Target, the HNH endonuclease from Serratia (possibly one domain of it): MNIPLPSQKYLIERLIYHPSSGEFFWKEIAECSGKDAAWNAKYAGKVAGVVCQRYGYRRMCIDGVHYRANRIAWRISTGDDPGELCIDHIDGDKSNDAIANLRLVTHSENMRNRGSQSNSSSGMKGIYWHKRDKKWIARACVNGKFQCLGRFETAEEAFEAYKKGVSNIHGEFANHGDTK
Starting binder, a minibinder of 94 residues: MPYPSPRALLYNPEYQDFLDLYAEAYDLMRALRQALREGRVSEEDRREVEELIRETYSVIYSWEGPYPWRYYYRRLRPLYRRLKRYKRRFFLGR

Every structure and every verdict on binding below is computed; nobody has measured how tightly any of these proteins binds.

The starting design serves as the first template, the name used here for the best design so far. Its predicted pose is too uncertain to say what any residue touches. A mutant carries two mutations, Y11I in helix 1 and Y26E in helix 2. Compared with the template, does this mutant have improved binding to the target?

Prediction: No, binding declines. The mutant has no reliable pose either, so the contacts cannot explain the drop. Y26E swaps a large aromatic ring for a negative charge, and Y11I also removes a ring, but the two effects cannot be separated. The template stays as it is.

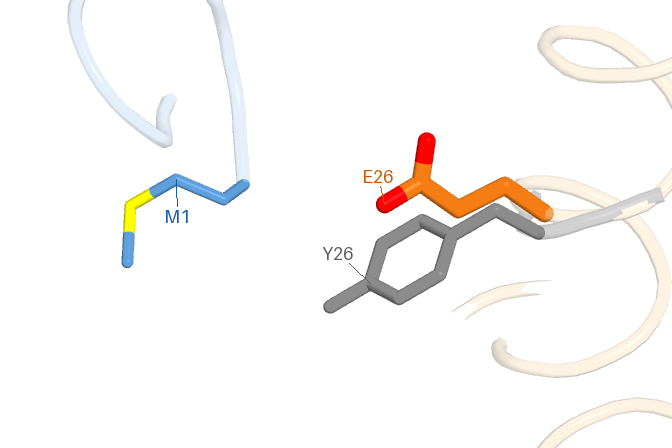
Y26E, with the old side chain in gray, the new one in orange and the target's M1 in blue; the old binder is laid onto the new pose. Each close-up shows one of several predicted models, with close polar atoms joined by dashes; the discussion ignores those that don't recur across predictions.

The next mutant has a single mutation, I60L in helix 3. It exchanges one greasy side chain for another of the same size, and what I60 touches in the template is still unknown. Will I60L let the binder engage the target more strongly?

Prediction: No, about as strongly. The pose remains unclear, so no contact can be cited. The likely reason is simply that isoleucine and leucine are so alike in size and polarity. The template is unchanged.

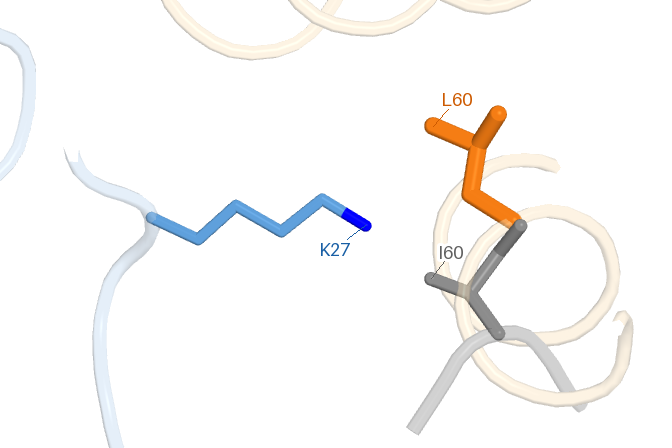
I60L, drawn with the target's K27.

Now Y11Q in helix 1 comes together with L19A in helix 2, again on the starting design and again with no dependable view of what the old residues touch. Say what the pair does to the interaction with the target.

Prediction: It loosens the interaction. No trustworthy contacts appear in the mutant. Both mutations trim hydrophobic bulk, which may be the cause, though neither can be blamed alone. The template stays.

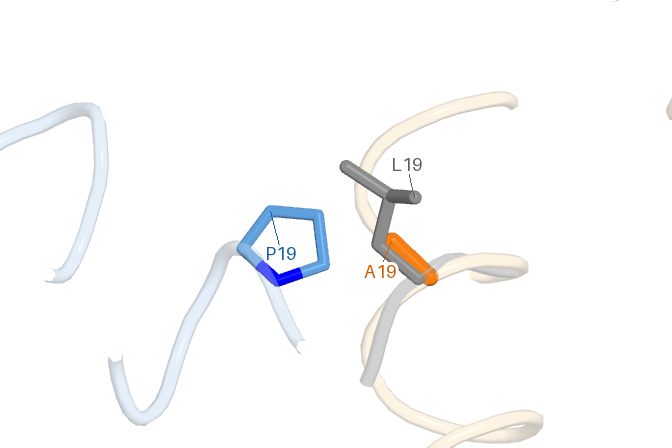
L19A, with the old binder laid onto the new pose and the target's P19 drawn.

P66 lies in a loop, and its contacts in the template are also unknown. The mutation P66E puts a flexible, negatively charged residue in place of a rigid one. True or false: the P66E mutant outperforms the template in binding the target.

Prediction: True, it outperforms it, and by a large margin. The backbone of E66 now forms a hydrogen bond with the target's Q8. Proline's ring restricts its backbone, so a freer loop may help, but one hydrogen bond hardly accounts for so large a gain. P66E is carried forward into the new template.

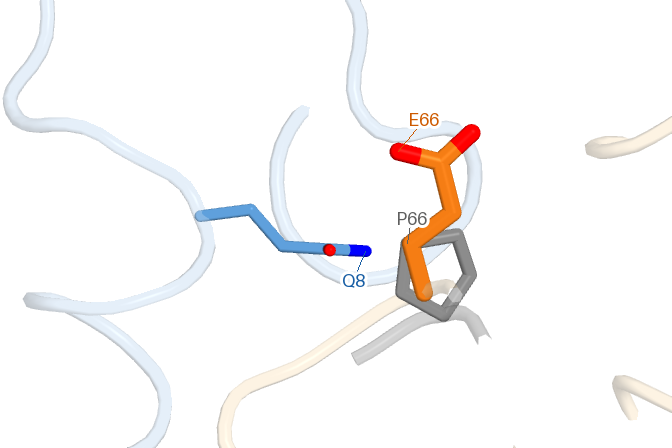
P66E, drawn with the target's Q8.

With a clearer pose, contacts can be read. In the template, P6 in helix 1 has no lasting contact with the target, while Y22 in helix 2 lies against the target's I16 and hydrogen-bonds to its K27. A mutant combines P6R and Y22W. Is its binding better than the template's?

Prediction: No, binding is far worse, and the confident pose disappears, leaving no new contacts to read. Tryptophan keeps an aromatic ring but lacks tyrosine's hydroxyl, so losing the K27 bond may contribute. P6R adds a positive charge at the same time, so the fault stays undivided. The template holds.

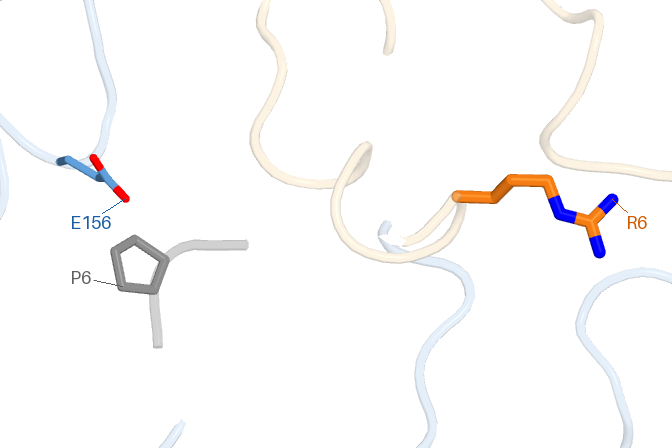
P6R, with the mutant laid onto the earlier design's pose and the target's E156 drawn.

P4, in the loop before helix 1, packs against the target's L104 and M124. Y61, in helix 3, lies over the target's K27, E28 and A30 and hydrogen-bonds to the backbone of E28. The mutations are P4F and Y61I. Do they let the binder engage the target more strongly?

Prediction: No, less strongly. The pose shifts, and neither F4 nor I61 keeps a stable contact. Isoleucine cannot form the side-chain hydrogen bond that tyrosine makes, which is a plausible part of the loss, but P4F may matter too. The template is kept.

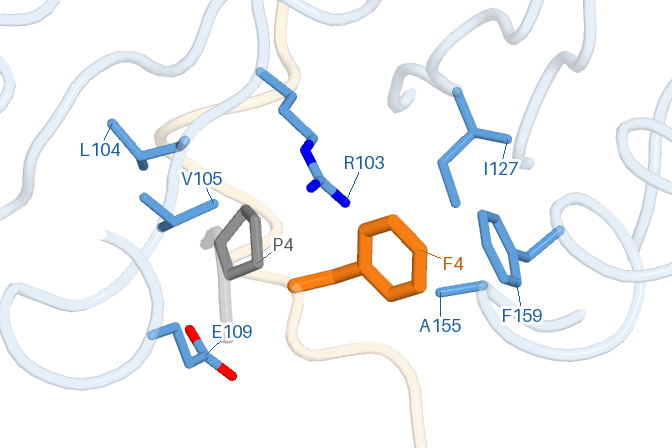
P4F, drawn with target residues including L104, V105, I127 and F159.

P6 returns, still without a steady partner on the target, alongside W63, a loop residue that packs on the target's I12. The mutations are P6S and W63M. Say what they do to the interaction.

Prediction: They loosen it severely, and no reliable pose remains. Methionine is hydrophobic like tryptophan but has no broad aromatic surface to lay against I12, which may be one reason. P6S changes at the same time, so this remains a suspicion. The template does not change.

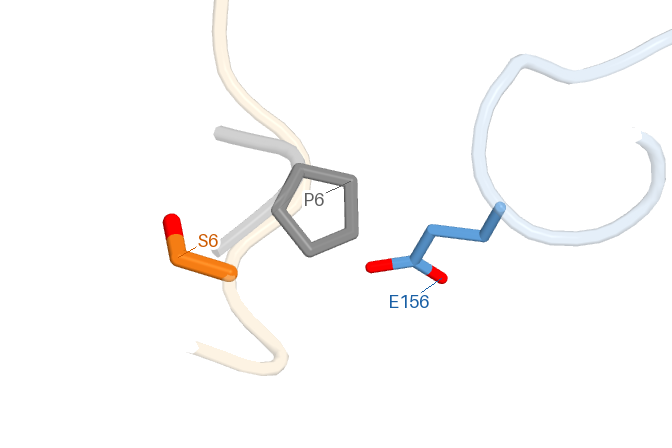
P6S, with the mutant laid onto the earlier design's pose and the target's E156 drawn.

R33, in helix 2, forms a salt bridge with the target's E28. I60, in helix 3, makes only slight contact with the target's K27. A mutant carries R33T and I60V. True or false: it outperforms the template.

Prediction: False, it underperforms by a wide margin. T33 has no lasting contact, while V60 still grazes K27. The pose also shifts: the binder's Y15 moves its hydrogen bond from the backbone of the target's I76 to that of S77 and no longer packs on S77. Threonine has no charge to pair with E28, so the lost salt bridge is a likely contributor, though the mutations are not tested apart. The template stays.

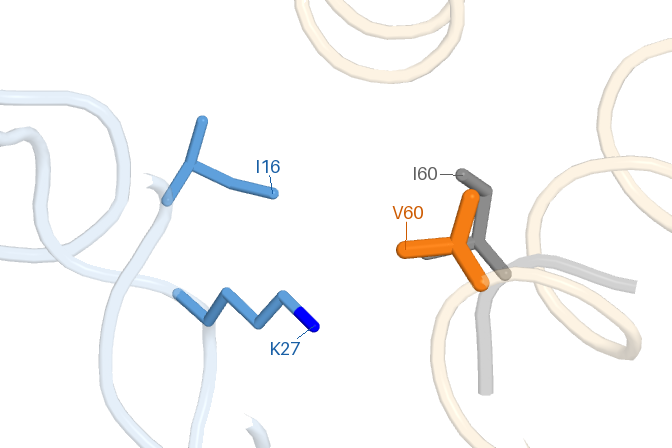
I60V, drawn with the target's I16 and K27.

R30, in helix 2, forms a salt bridge with the target's E28 and hydrogen-bonds to the backbone of A44. E64, in a loop, packs on the target's K9 and forms a salt bridge with it. The mutations R30F and E64Q remove both charges. Is binding improved over the template?

Prediction: Yes, binding improves. F30 packs on the target's E28, A44 and G45, and Q64 still packs on K9 without the salt bridge. The aromatic surface of F30 may repay the lost polar contacts, but the gain belongs to the pair. Both mutations join P66E in the new template.

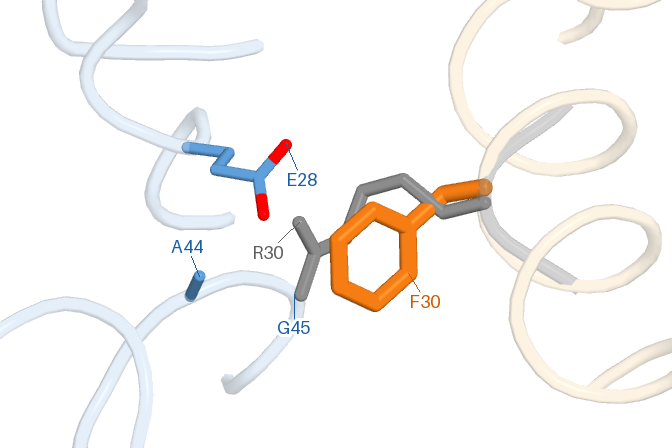
R30F, with the old binder laid onto the new pose and the target's E28, A44 and G45 drawn.

Y15, in helix 2, packs on the target's S77, and R94, at the chain's end, packs on the target's F25. The mutations are Y15T and R94K. Does the binder now engage the target more strongly?

Prediction: No, far less strongly. T15 only grazes S77, and K94 holds nothing steadily. As the pose shifts, the binder's Q16 gains packing on the target's P19, while Y61 loses its packing on A30. Threonine is much smaller than tyrosine and has no ring, which may explain part of the loss. The template remains.

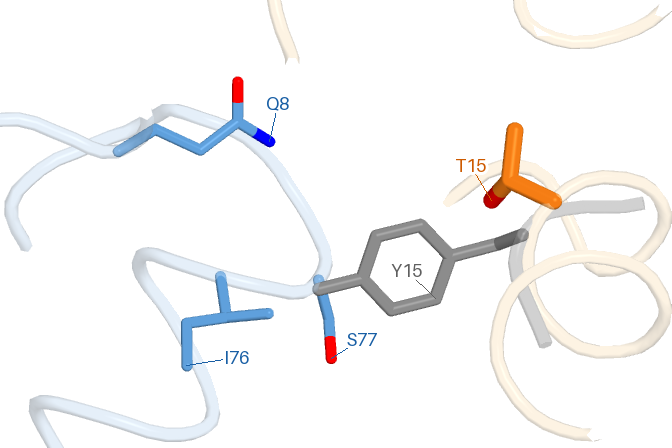
Y15T, drawn with the target's Q8, I76 and S77.

L19, in helix 2, packs on the target's P19, and E66, in its loop, has a slight contact with the target's Q8. Say what L19K and E66D together do to the interaction.

Prediction: They loosen it greatly, and the mutant has no dependable pose. A charged lysine suits a hydrophobic neighbor such as P19 less well than leucine does, a possible reason. E66D keeps the charge but shortens the side chain, and its share is unknown. The template is untouched.

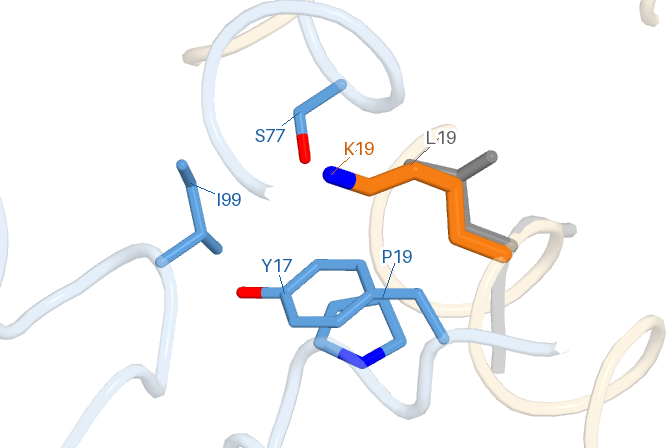
L19K, with the mutant laid onto the earlier design's pose and the target's Y17, P19, S77 and I99 drawn.

R7, in helix 1, has no steady contact with the target. A23, in helix 2, packs on the target's H18. True or false: a mutant with R7Y and A23Q outperforms the template.

Prediction: False, it falls far behind, and its pose is no longer reliable. Glutamine is larger and more polar than alanine, so it may crowd H18, but R7Y could be equally responsible. The template stands.

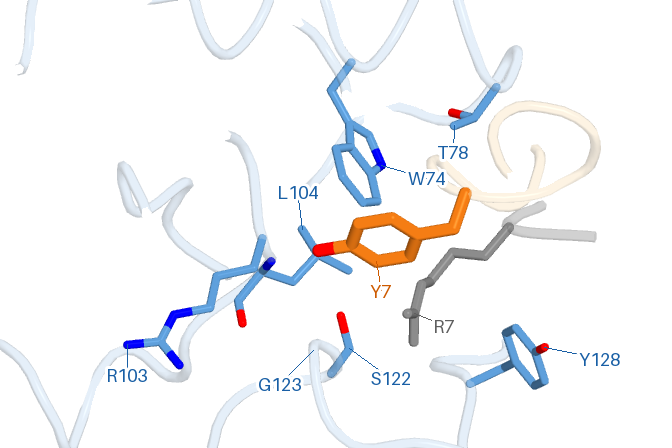
R7Y, with the mutant laid onto the earlier design's pose and target residues including W74, T78 and L104 drawn.

P6, in helix 1, and L21, in helix 2, both lack steady target contacts in the template. The mutations are P6W and L21I. Does this mutant have improved binding?

Prediction: Yes, binding improves. W6 packs on the target's W74, T78 and L104, while I21 still touches nothing steadily. The pose shifts, and the binder gives up L19's packing on P19 and D20's hydrogen bond to the backbone of S20. The large aromatic surface of W6 is a likely source of the gain, though L21I comes with it. Both mutations enter the new template.

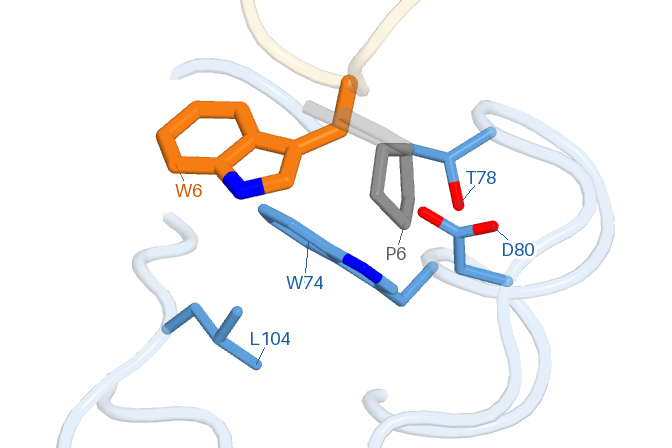
P6W, with the old binder laid onto the new pose and the target's W74, T78, D80 and L104 drawn.

W6 now packs on the target's W74, T78 and L104, while Y11, in the same helix, has no lasting contact. The mutations are W6Q and Y11H. Do they let the binder engage the target more strongly?

Prediction: No, about as strongly. Q6 packs on T78 alone, and H11 touches nothing steadily. The pose shifts so that the binder's R7 packs on W74 and L104, while L9 loses T78. R7 may be making up for the missing tryptophan. The template keeps W6 and Y11.

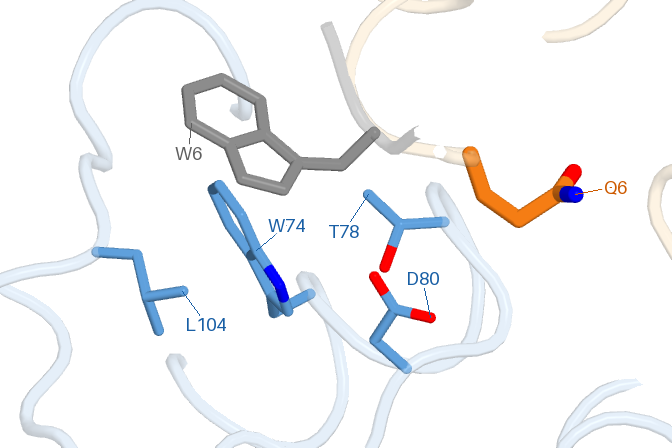
W6Q, drawn with the target's W74, T78, D80 and L104.

Y11 still has no steady partner, whereas Y15 packs on the target's S77 and hydrogen-bonds to its backbone. Say what Y11K and Y15F together do to the interaction.

Prediction: They loosen it drastically, and the confident pose is gone. Phenylalanine keeps the ring but not the hydroxyl, so it cannot make tyrosine's side-chain hydrogen bond. That may matter, but Y11K adds a charge and could also be to blame. The template stays.

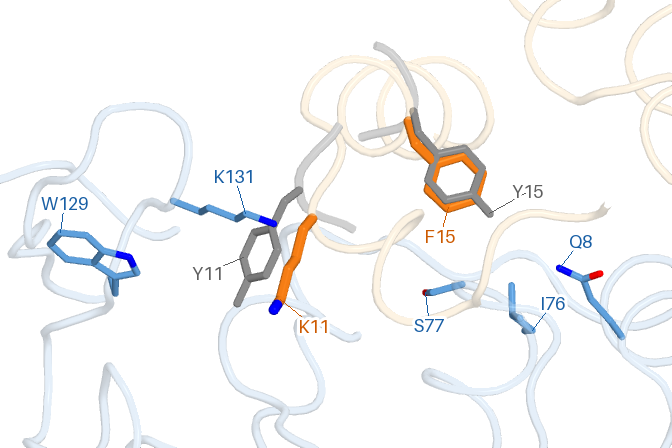
Y15F and Y11K, with the mutant laid onto the earlier design's pose and the target's Q8, I76, S77, W129 and K131 drawn.

F90, in helix 4, has no steady contact with the target. The mutation F90Y adds one hydroxyl group. True or false: this mutant outperforms the template.

Prediction: False, the two tie. Y90 also stays clear of the target. The backbone of E66 gains a hydrogen bond to the target's Q8, with no visible benefit. A small change away from the interface plausibly has little effect. The template keeps F90.

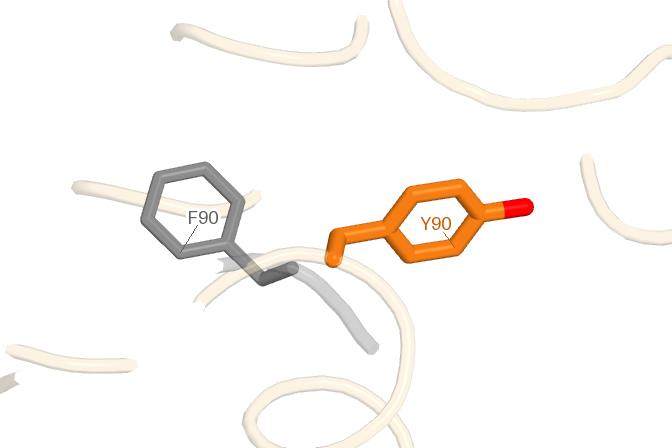
F90Y, with no target residue close enough to be drawn.

The best design overall is therefore the starting binder with P66E, R30F, E64Q, P6W and L21I, predicted to be far better than the start: MPYPSWRALLYNPEYQDFLDIYAEAYDLMFALRQALREGRVSEEDRREVEELIRETYSVIYSWQGEYPWRYYYRRLRPLYRRLKRYKRRFFLGR

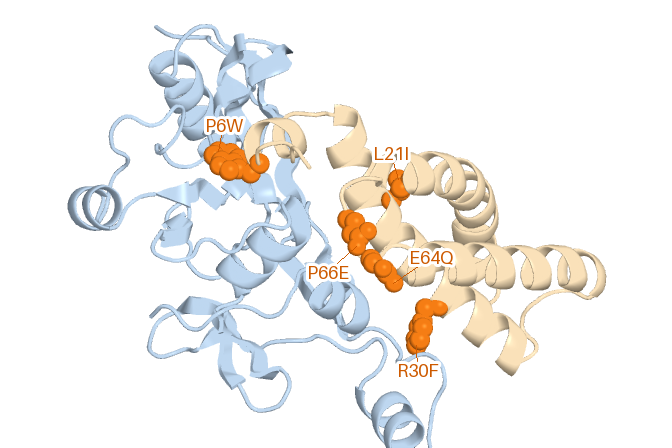
The whole final complex, with the target in pale blue, the binder in pale orange and the side chains that differ from the start as orange spheres.

What does this target want from a binder? The predictions favor hydrophobic side chains from helix 1 against the target's W74, T78, I99 and L104, where W6, L9 and L10 pack. Tryptophan at 6 is a good fit but not a proven necessity, since glutamine ties when paired with Y11H.

Along helix 2, they favor tyrosine at 15, reaching S77 with both ring and hydroxyl; leucine at 19; and small alanine at 23, beside H18. D20 and D27 add hydrogen bonds to S20 and H18. Around K27 and E28, tyrosines at 22, 26 and 61 combine aromatic surface with hydrogen bonds, R33 supplies a positive charge for E28, and F30 packs on E28, A44 and G45. In the loop, W63 covers I12 and Q64 rests on K9. Position 66 favors glutamate over proline, the clearest lesson because that mutation is tested alone.

The predictions advise against shrinking or charging these contact residues, or stripping the hydroxyl from Y15. Most such warnings come from paired mutations, so they remain suspicions. Not every charge is worth keeping, either: the binder improves while losing the salt bridges of R30 and E64.